# Mutations in a nanobody directed at a Eubacteriales ATPase

Target, a Eubacteriales ATPase or possibly one domain of it: MNKTAKTDNFLKAIKKYADEQRNAMRTEVEQLKEEKIKEAEKKAKYDSEKLIKDKLEAKRNEETSRLAKLTQEGQKKLFLERAEMTDSVFKKAEEKLALYTKTAEYSEKLMESAKNVAALFGGESCTLYLNEKDMDFADKIKTLFVGETEVCTDKTIKIGGLKGYCKTLSIVADETLDSKLGAQREWFIENSGLSVL

Starting nanobody (VHH): QVQLVESGGGLVQAGGSLRLSCAASGFTYGNAVMHWYRQAPGKEREWVAAIMWSGGSTHYADSVKGRFTISRDNAKNTVYLQMNSLKPEDTAVYYCNVHLIDDDNEPHQYWGQGTQVTVSA

The predicted pose of the binder on its target:
Amino acid sequence: MNKTAKTDNFLKAIKKYADEQRNAMRTEVEQLKEEKIKEAEKKAKYDSEKLIKDKLEAKRNEETSRLAKLTQEGQKKLFLERAEMTDSVFKKAEEKLALYTKTAEYSEKLMESAKNVAALFGGESCTLYLNEKDMDFADKIKTLFVGETEVCTDKTIKIGGLKGYCKTLSIVADETLDSKLGAQREWFIENSGLSVL
Amino acid sequence: QVQLVESGGGLVQAGGSLRLSCAASGFTYGNAVMHWYRQAPGKEREWVAAIMWSGGSTHYADSVKGRFTISRDNAKNTVYLQMNSLKPEDTAVYYCNVHLIDDDNEPHQYWGQGTQVTVSA
Repeated sequence: MNKTAKTDNFLKAIKKYADEQRNAMRTEVEQLKEEKIKEAEKKAKYDSEKLIKDKLEAKRNEETSRLAKLTQEGQKKLFLERAEMTDSVFKKAEEKLALYTKTAEYSEKLMESAKNVAALFGGESCTLYLNEKDMDFADKIKTLFVGETEVCTDKTIKIGGLKGYCKTLSIVADETLDSKLGAQREWFIENSGLSVL
Repeated sequence: QVQLVESGGGLVQAGGSLRLSCAASGFTYGNAVMHWYRQAPGKEREWVAAIMWSGGSTHYADSVKGRFTISRDNAKNTVYLQMNSLKPEDTAVYYCNVHLIDDDNEPHQYWGQGTQVTVSA
């Protein structure tokens, strides 16, 4: 066999091996390139979907805030109108009560309230509170009480009536017109149909 | 003649409830105030609650606020004391009482005979 023929077959085998290694490396590079393209496509899709979602959420929040503001403004208007109406009604009631406190019917009611308080305290010592204008009744009111009774002015009683305190029993008896008017105001606010929709 | 008759007393376990009744007769109710008092063994008589006949206003001693309720039935001339969340310290003889001021401005008090309430631990 010629030595030249063996050498040619050996060189062909080396070249074939080298070509196979270059093709394998080229295939690996194309696979890595394809993977990076797919990763970039996934990121672009995610970023696009996130942007759309974020814009829709921002628009939704903006509309929710706008509707809340309109509702709040409407509620404020309604509240102010109800407050003005209530104040007008109870200012007129207070004026009528002030006139009532000048009548004989008031003095009779004041004595009846004093009798009720006297019965509640049962002869125990007490302190009574009146508006300054009603202090002319103090001596007459005292005659209804058997226990030691002090009659004082109380600036918180602006309309009239009487309030009593018995320390021994720890009882406050409030027969004032001020308290009764305040209770009617609270009832009116709750039951007028103007406070709830 | 004024008569006050208590009923509804008894033995009850702590945390239980009783309802006392006081049937009243023989006076005009206008300025009258109905009271409950109690007296434990060896202690002074203690005021418990009051109801004003006119207007129905109620008053309570601090020791019973939120647990006891005084009420009335005008048709039956009867005052009630609903006692809830009873404690051994509530053990006493419970007395019905009426206070009134007559037309001559004289005070009058009338007492019932009492009903025993016993609260066991």

The site comprised target helix residues Lys115, Asn116 and Ala118 to Phe121, the following loop from Gly122 to Glu124, a neighbouring stretch from Thr143 to Val146, and the hydrophobic pair Leu169 and Ile171. All three binder CDRs and framework Trp47 touched it at the outset. Numbering is sequential along each chain and follows no antibody scheme.

All structures were predicted, and the effect of each mutation was computed from them rather than measured. Each round was compared with the parent, the best design up to that point.

## Round 1: I101V

The CDR3 mutation I101V left the ranking essentially unchanged. Ile101 had rested against target Ala118, whereas the shorter valine met Lys115, apparently an even exchange. The starting design remained the parent.

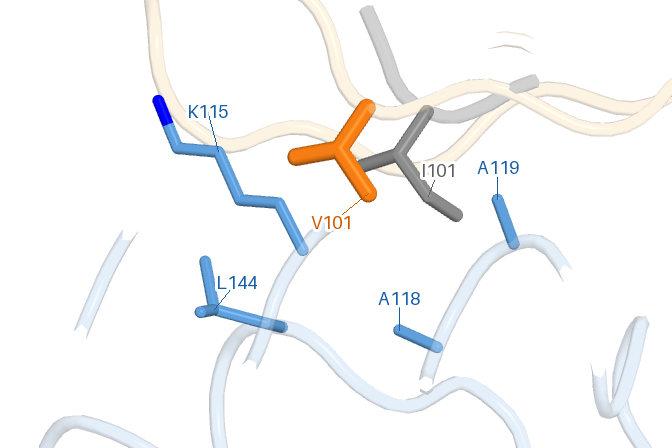
I101V near target Lys115 and Ala118, with the old side chain gray, the new one orange and target residues blue. The close-ups each come from a single predicted structure, whose polar contacts are dashed; the text goes by what most predictions agree on, which may be fewer bonds.

## Round 2: N31Y and H59L

Together, N31Y in CDR1 and H59L in CDR2 ranked lower. Asn31 had touched target Lys115, and His59 had lain against target Leu120 and Ile171. The variant could not be placed reliably, and neither mutation could be singled out.

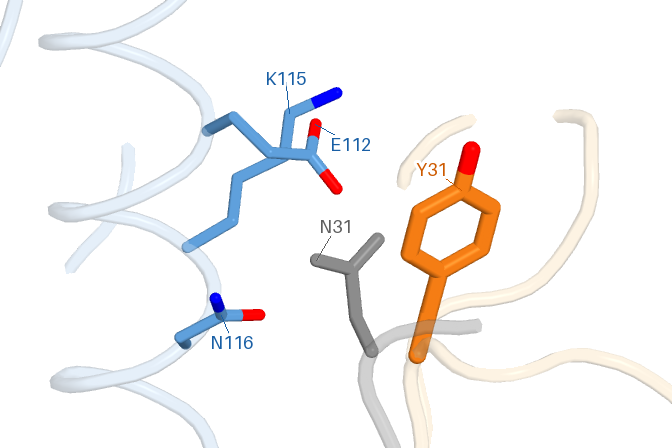
N31Y laid onto the parent's pose, near target Glu112, Lys115 and Asn116.

## Round 3: H99Y and I101V

Pairing H99Y with I101V in CDR3 put the variant far ahead in the prediction, and it became the parent. His99 had contacted target Ala119 and Gly122, hydrogen bonding to the former's backbone. Tyr99 touched both, extended to target Ala118, Gly123 and Val146, and hydrogen bonded instead to the backbone of Leu144 and Val146.

Val101 again met target Lys115, while binder His35 and Pro107 gained contacts with target Gly122 and Leu144, respectively. Since I101V alone had been neutral, the gain probably came from tyrosine bridging two segments of the site.

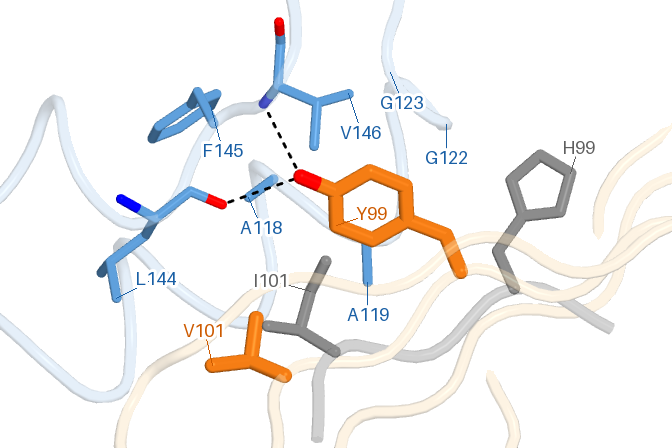
H99Y and I101V with target Ala118, Ala119, Gly122, Gly123, Leu144 and Val146.

## Round 4: Y99R

Predicted affinity decreased sharply with Y99R. No dependable model of the complex emerged. Arginine is long and can donate hydrogen bonds, but its flexible, charged chain was presumably a poor substitute for a ring lying against the target's alanines and glycines.

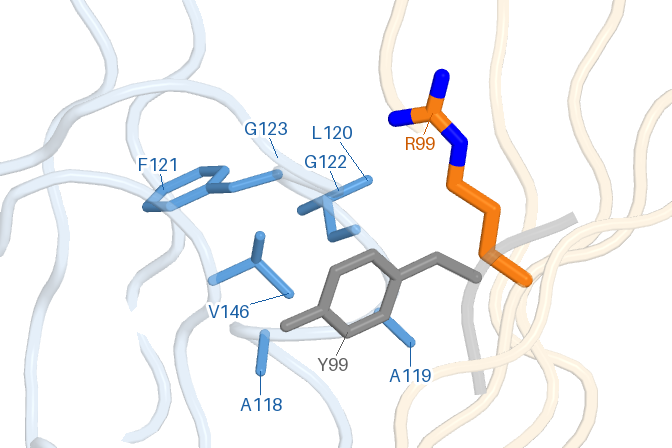
Y99R amid target Ala118 to Gly123 and Val146.

## Round 5: V101D

V101D ranked far below the parent. Valine had leaned on target Lys115, and although aspartate might have paired with that lysine, the variant's placement was uncertain. Because isoleucine and valine were interchangeable, this position seemed to prefer nonpolar contact to a carboxylate, which is costly to strip of water.

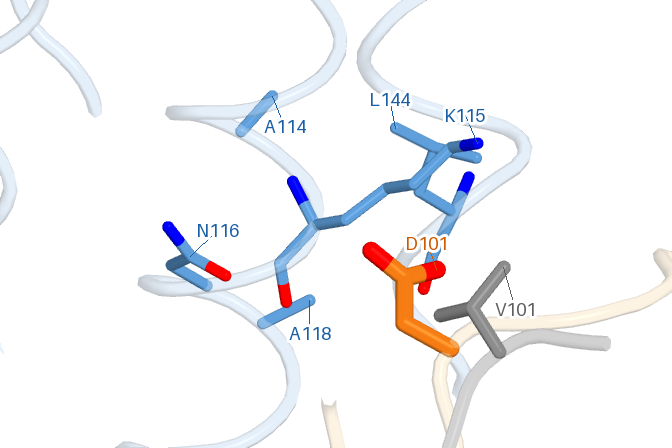
V101D superimposed on the parent's pose, near target Lys115, Ala118 and Leu144.

## Round 6: N105D

With N105D in CDR3, the variant drew level with the parent and was not retained. Asn105 had hydrogen bonded to target Lys115 and touched Leu144. Aspartate formed a salt bridge with the lysine but gave up the leucine contact, changes that may have cancelled.

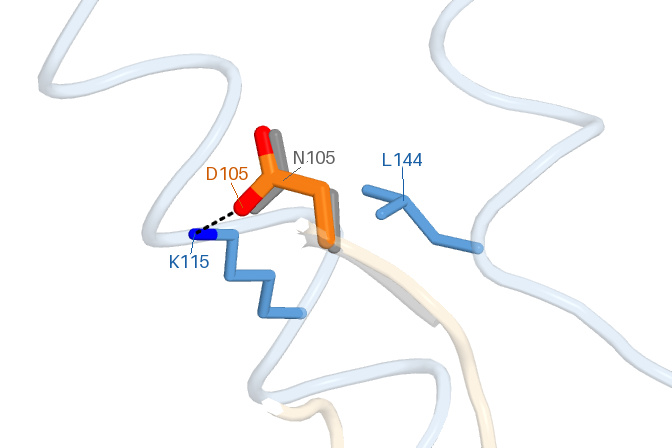
N105D beside target Lys115 and Leu144.

## Round 7: H59Y and Y99I

The combination of H59Y and Y99I came out far behind in the prediction. Its binding geometry was unresolved. Isoleucine lacks the ring and hydroxyl with which Tyr99 had spanned the site, a plausible cause, although enlarging His59 beside target Leu120 and Ile171 may also have contributed.

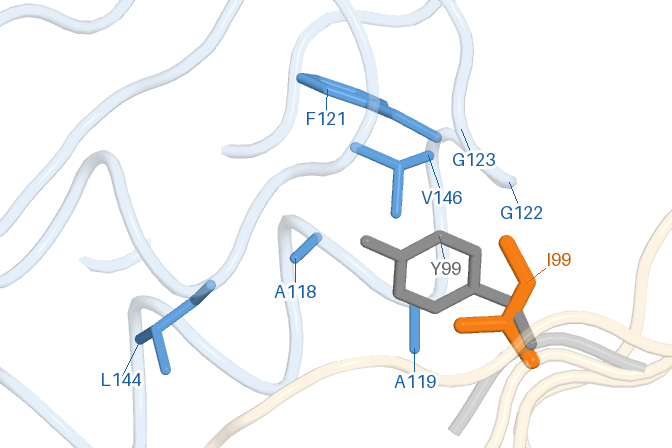
Y99I laid onto the parent's pose, among target Ala118, Ala119, Gly122 and Val146.

## Round 8: Y99F

Y99F decreased predicted affinity. Phenylalanine stayed against target Ala118, Ala119, Gly122 and Val146, but lost the Gly123 contact and the hydrogen bonds to the Leu144 and Val146 backbone. Binder His35 also parted from target Gly122. As the two side chains differ only by a hydroxyl, that group appeared to help anchor the ring.

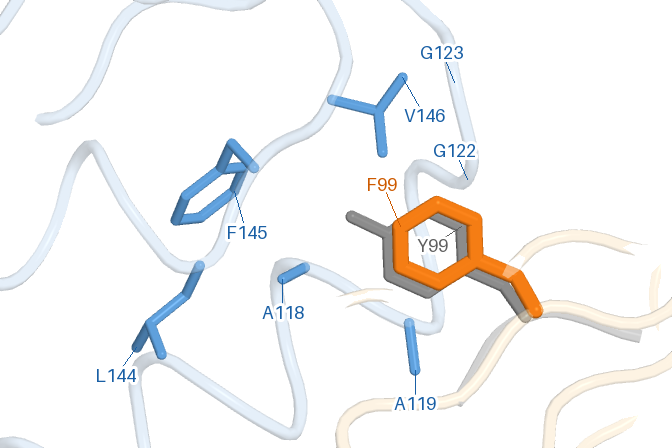
Y99F with target Ala118, Ala119, Gly122, Gly123, Leu144 and Val146.

## Round 9: P107L

A steep fall in rank followed P107L in CDR3. Pro107 had sat against target Leu144 and Val146, and the leucine variant had no trustworthy placement. Hydrophobicity alone seemed insufficient, perhaps because proline also constrained the loop.

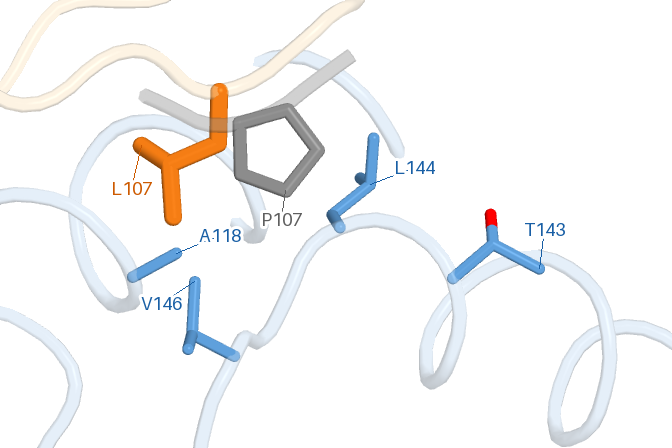
P107L near target Ala118, Thr143, Leu144 and Val146.

## Round 10: P107Y

P107Y also ranked far lower. The complex was too uncertain to show whether tyrosine preserved proline's contacts with target Leu144 and Val146. With both aliphatic and aromatic replacements disfavored, the position probably depended on proline's compactness or rigidity.

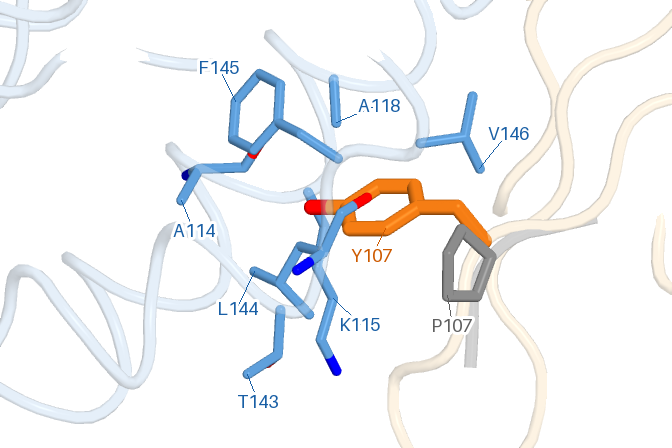
P107Y overlaid on the parent's pose, near target Ala118 and Thr143 to Val146.

## Round 11: Y99V

Y99V brought a large decrease in predicted affinity. The binder found no well-defined position on the target. A short, branched valine would be unlikely to stretch from target Ala119 to Val146, and its side chain offers no hydrogen bond.

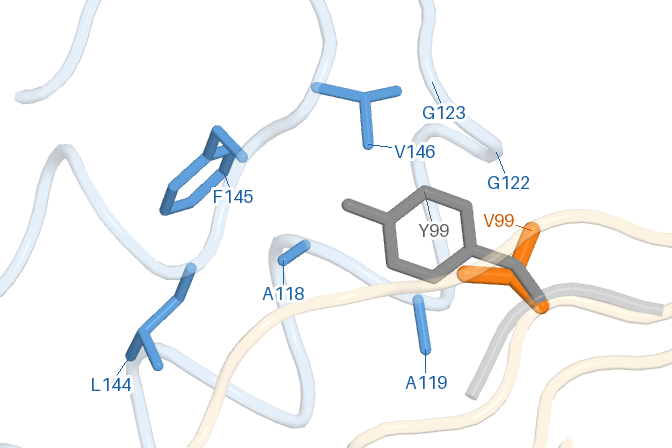
Y99V laid onto the parent's pose, with target Ala119, Gly122, Leu144 and Val146.

## Round 12: N105L

The N105L variant fell far behind in the prediction. Leucine might have suited target Leu144, but it could not keep asparagine's hydrogen bond to Lys115, and no reliable arrangement was found. Given that aspartate had been tolerated, a polar partner for the lysine seemed to matter.

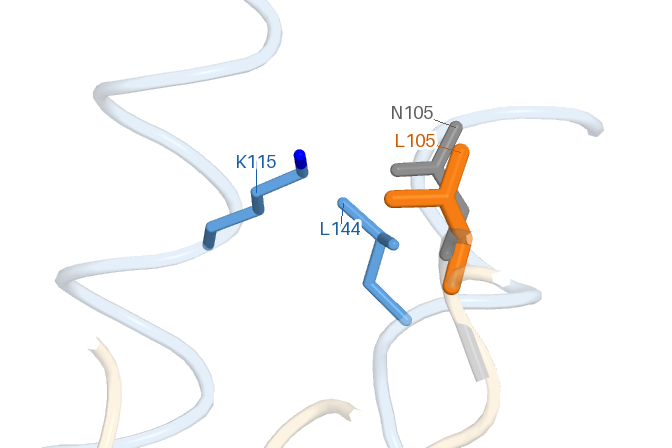
N105L beside target Lys115 and Leu144.

## Round 13: M52R

Predicted affinity increased with M52R in CDR2, which joined H99Y and I101V in the new parent. Met52 had only grazed target Asn116 in the previous parent. Arginine lay against that residue and hydrogen bonded to its backbone, while binder Gln109 regained a hydrogen bond to the backbone of target Gly122. A long side chain ending in hydrogen bond donors plausibly suited this polar spot better than methionine.

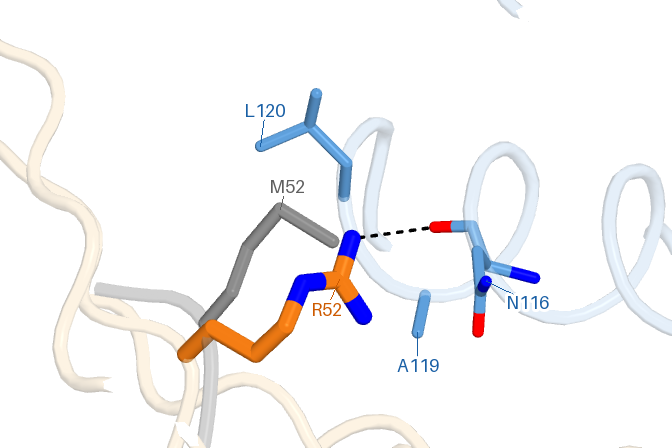
M52R with target Asn116, Ala119 and Leu120.

## Round 14: S57T

S57T in CDR2 made no appreciable difference to the ranking and was not kept. Neither serine nor threonine held a persistent contact with the target, so the added methyl group presumably had little to act on.

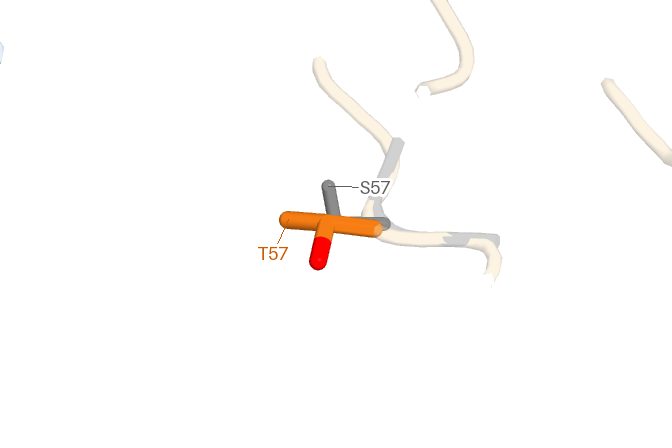
S57T, with no target residue close enough to be drawn.

## Round 15: N31Y and V33Q

The CDR1 pair N31Y and V33Q ranked far lower. Asn31 had brushed target Lys115, Asn116 and Ala119, while Val33 had covered target Ala119 and Leu120. The variant's orientation was uncertain. Polar glutamine may have suited the nonpolar patch poorly, but N31Y had also appeared in the lower-ranked pair of round 2, and neither mutation was tested alone.

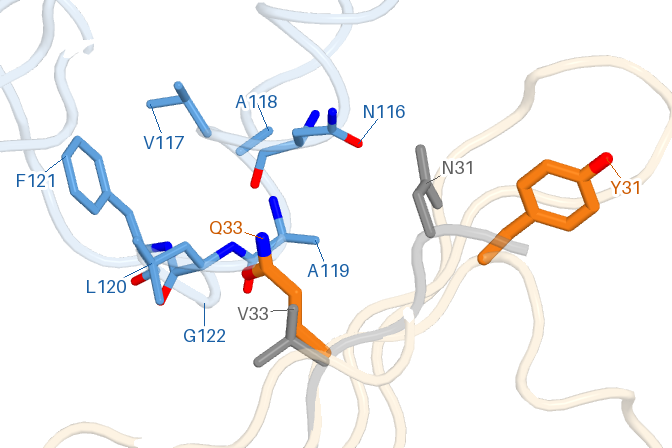
V33Q and N31Y superimposed on the parent's pose, along target Asn116 to Gly122.

## Round 16: V33Y and D102M

Combining V33Y with D102M in CDR3 left the variant behind in the prediction. Tyr33 kept valine's contacts with target Ala119 and Leu120, whereas Met102 lost aspartate's marginal contact with target Lys115. Binder Arg52 also lost its hold on target Asn116. The larger ring may have displaced the arginine, though the two mutations' effects could not be separated.

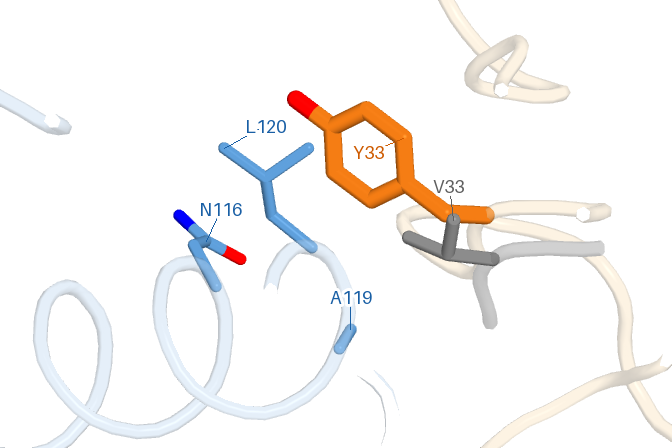
V33Y near target Asn116, Ala119 and Leu120.

## Round 17: Y29F

Y29F in CDR1 greatly decreased predicted affinity. Neither residue touched the target consistently, so direct contacts did not explain the loss. Elsewhere, binder Arg52 moved from target Asn116 to Leu120, losing its hydrogen bond, and binder Trp47 separated from target Ile171. The tyrosine hydroxyl may have supported the shape of the binding loops.

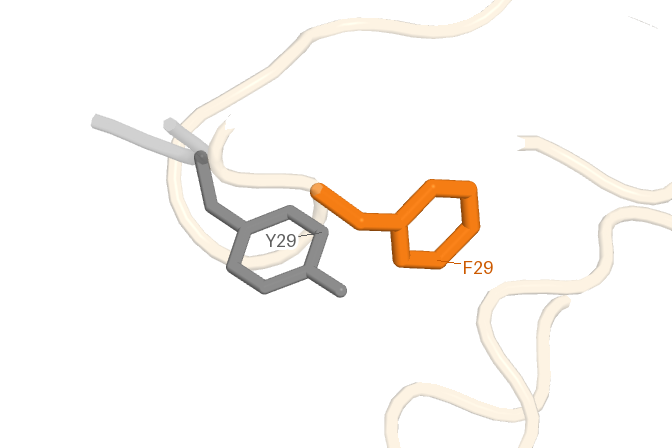
Y29F with the parent laid onto the new pose and no target residue near enough to be drawn.

## Round 18: Y99T

Y99T came out far behind the parent in the prediction. Threonine touched only target Ala119 and Gly122, forfeiting tyrosine's wider contacts and its bonds to the Leu144 and Val146 backbone. Binder Gln109 also lost its hydrogen bond to target Gly122. A hydroxyl seemed of little use without a ring to carry it across the site.

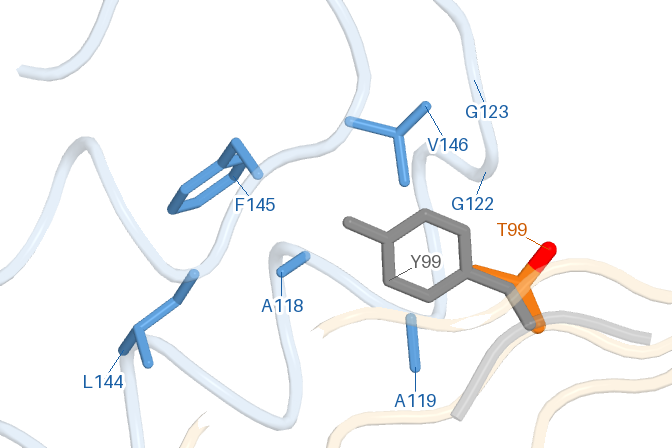
Y99T with target Ala119, Gly122, Leu144 and Val146.

## The design carrying M52R, H99Y and I101V

The best design was that of round 13, which ranked far above the starting nanobody and had a confidently predicted interface.

Final sequence: QVQLVESGGGLVQAGGSLRLSCAASGFTYGNAVMHWYRQAPGKEREWVAAIRWSGGSTHYADSVKGRFTISRDNAKNTVYLQMNSLKPEDTAVYYCNVYLVDDDNEPHQYWGQGTQVTVSA

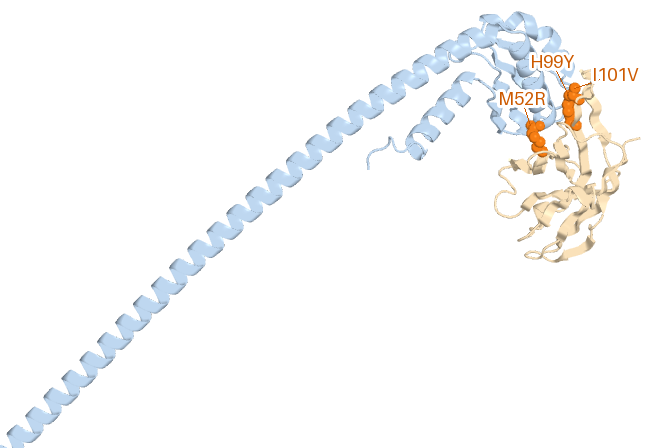
The whole final complex, with the target pale blue, the binder pale orange and the side chains changed by M52R, H99Y and I101V as orange spheres.

Above all, the predictions favored tyrosine at binder position 99, its ring against the target's alanines and glycines and its hydroxyl within reach of the Leu144 and Val146 backbone. Arginine at 52 added a backbone hydrogen bond at target Asn116. In the rest of CDR3, they favored valine or isoleucine at 101, asparagine or aspartate at 105 facing target Lys115, and proline at 107 against target Leu144 and Val146.

Binder Val33, His35, Trp47 and His59 covered the nonpolar surface formed by target Ala119, Leu120, Leu169 and Ile171. Binder His35 and Gln109 hydrogen bonded to the target backbone, and Tyr37 to target Glu124. None of these positions was varied alone, so their preferences were less certain.

The predictions disfavored replacing binder Tyr99, putting aspartate at 101 or leucine at 105, and enlarging Pro107. They also favored keeping the hydroxyl of Tyr29, even though that residue made no steady contact with the target.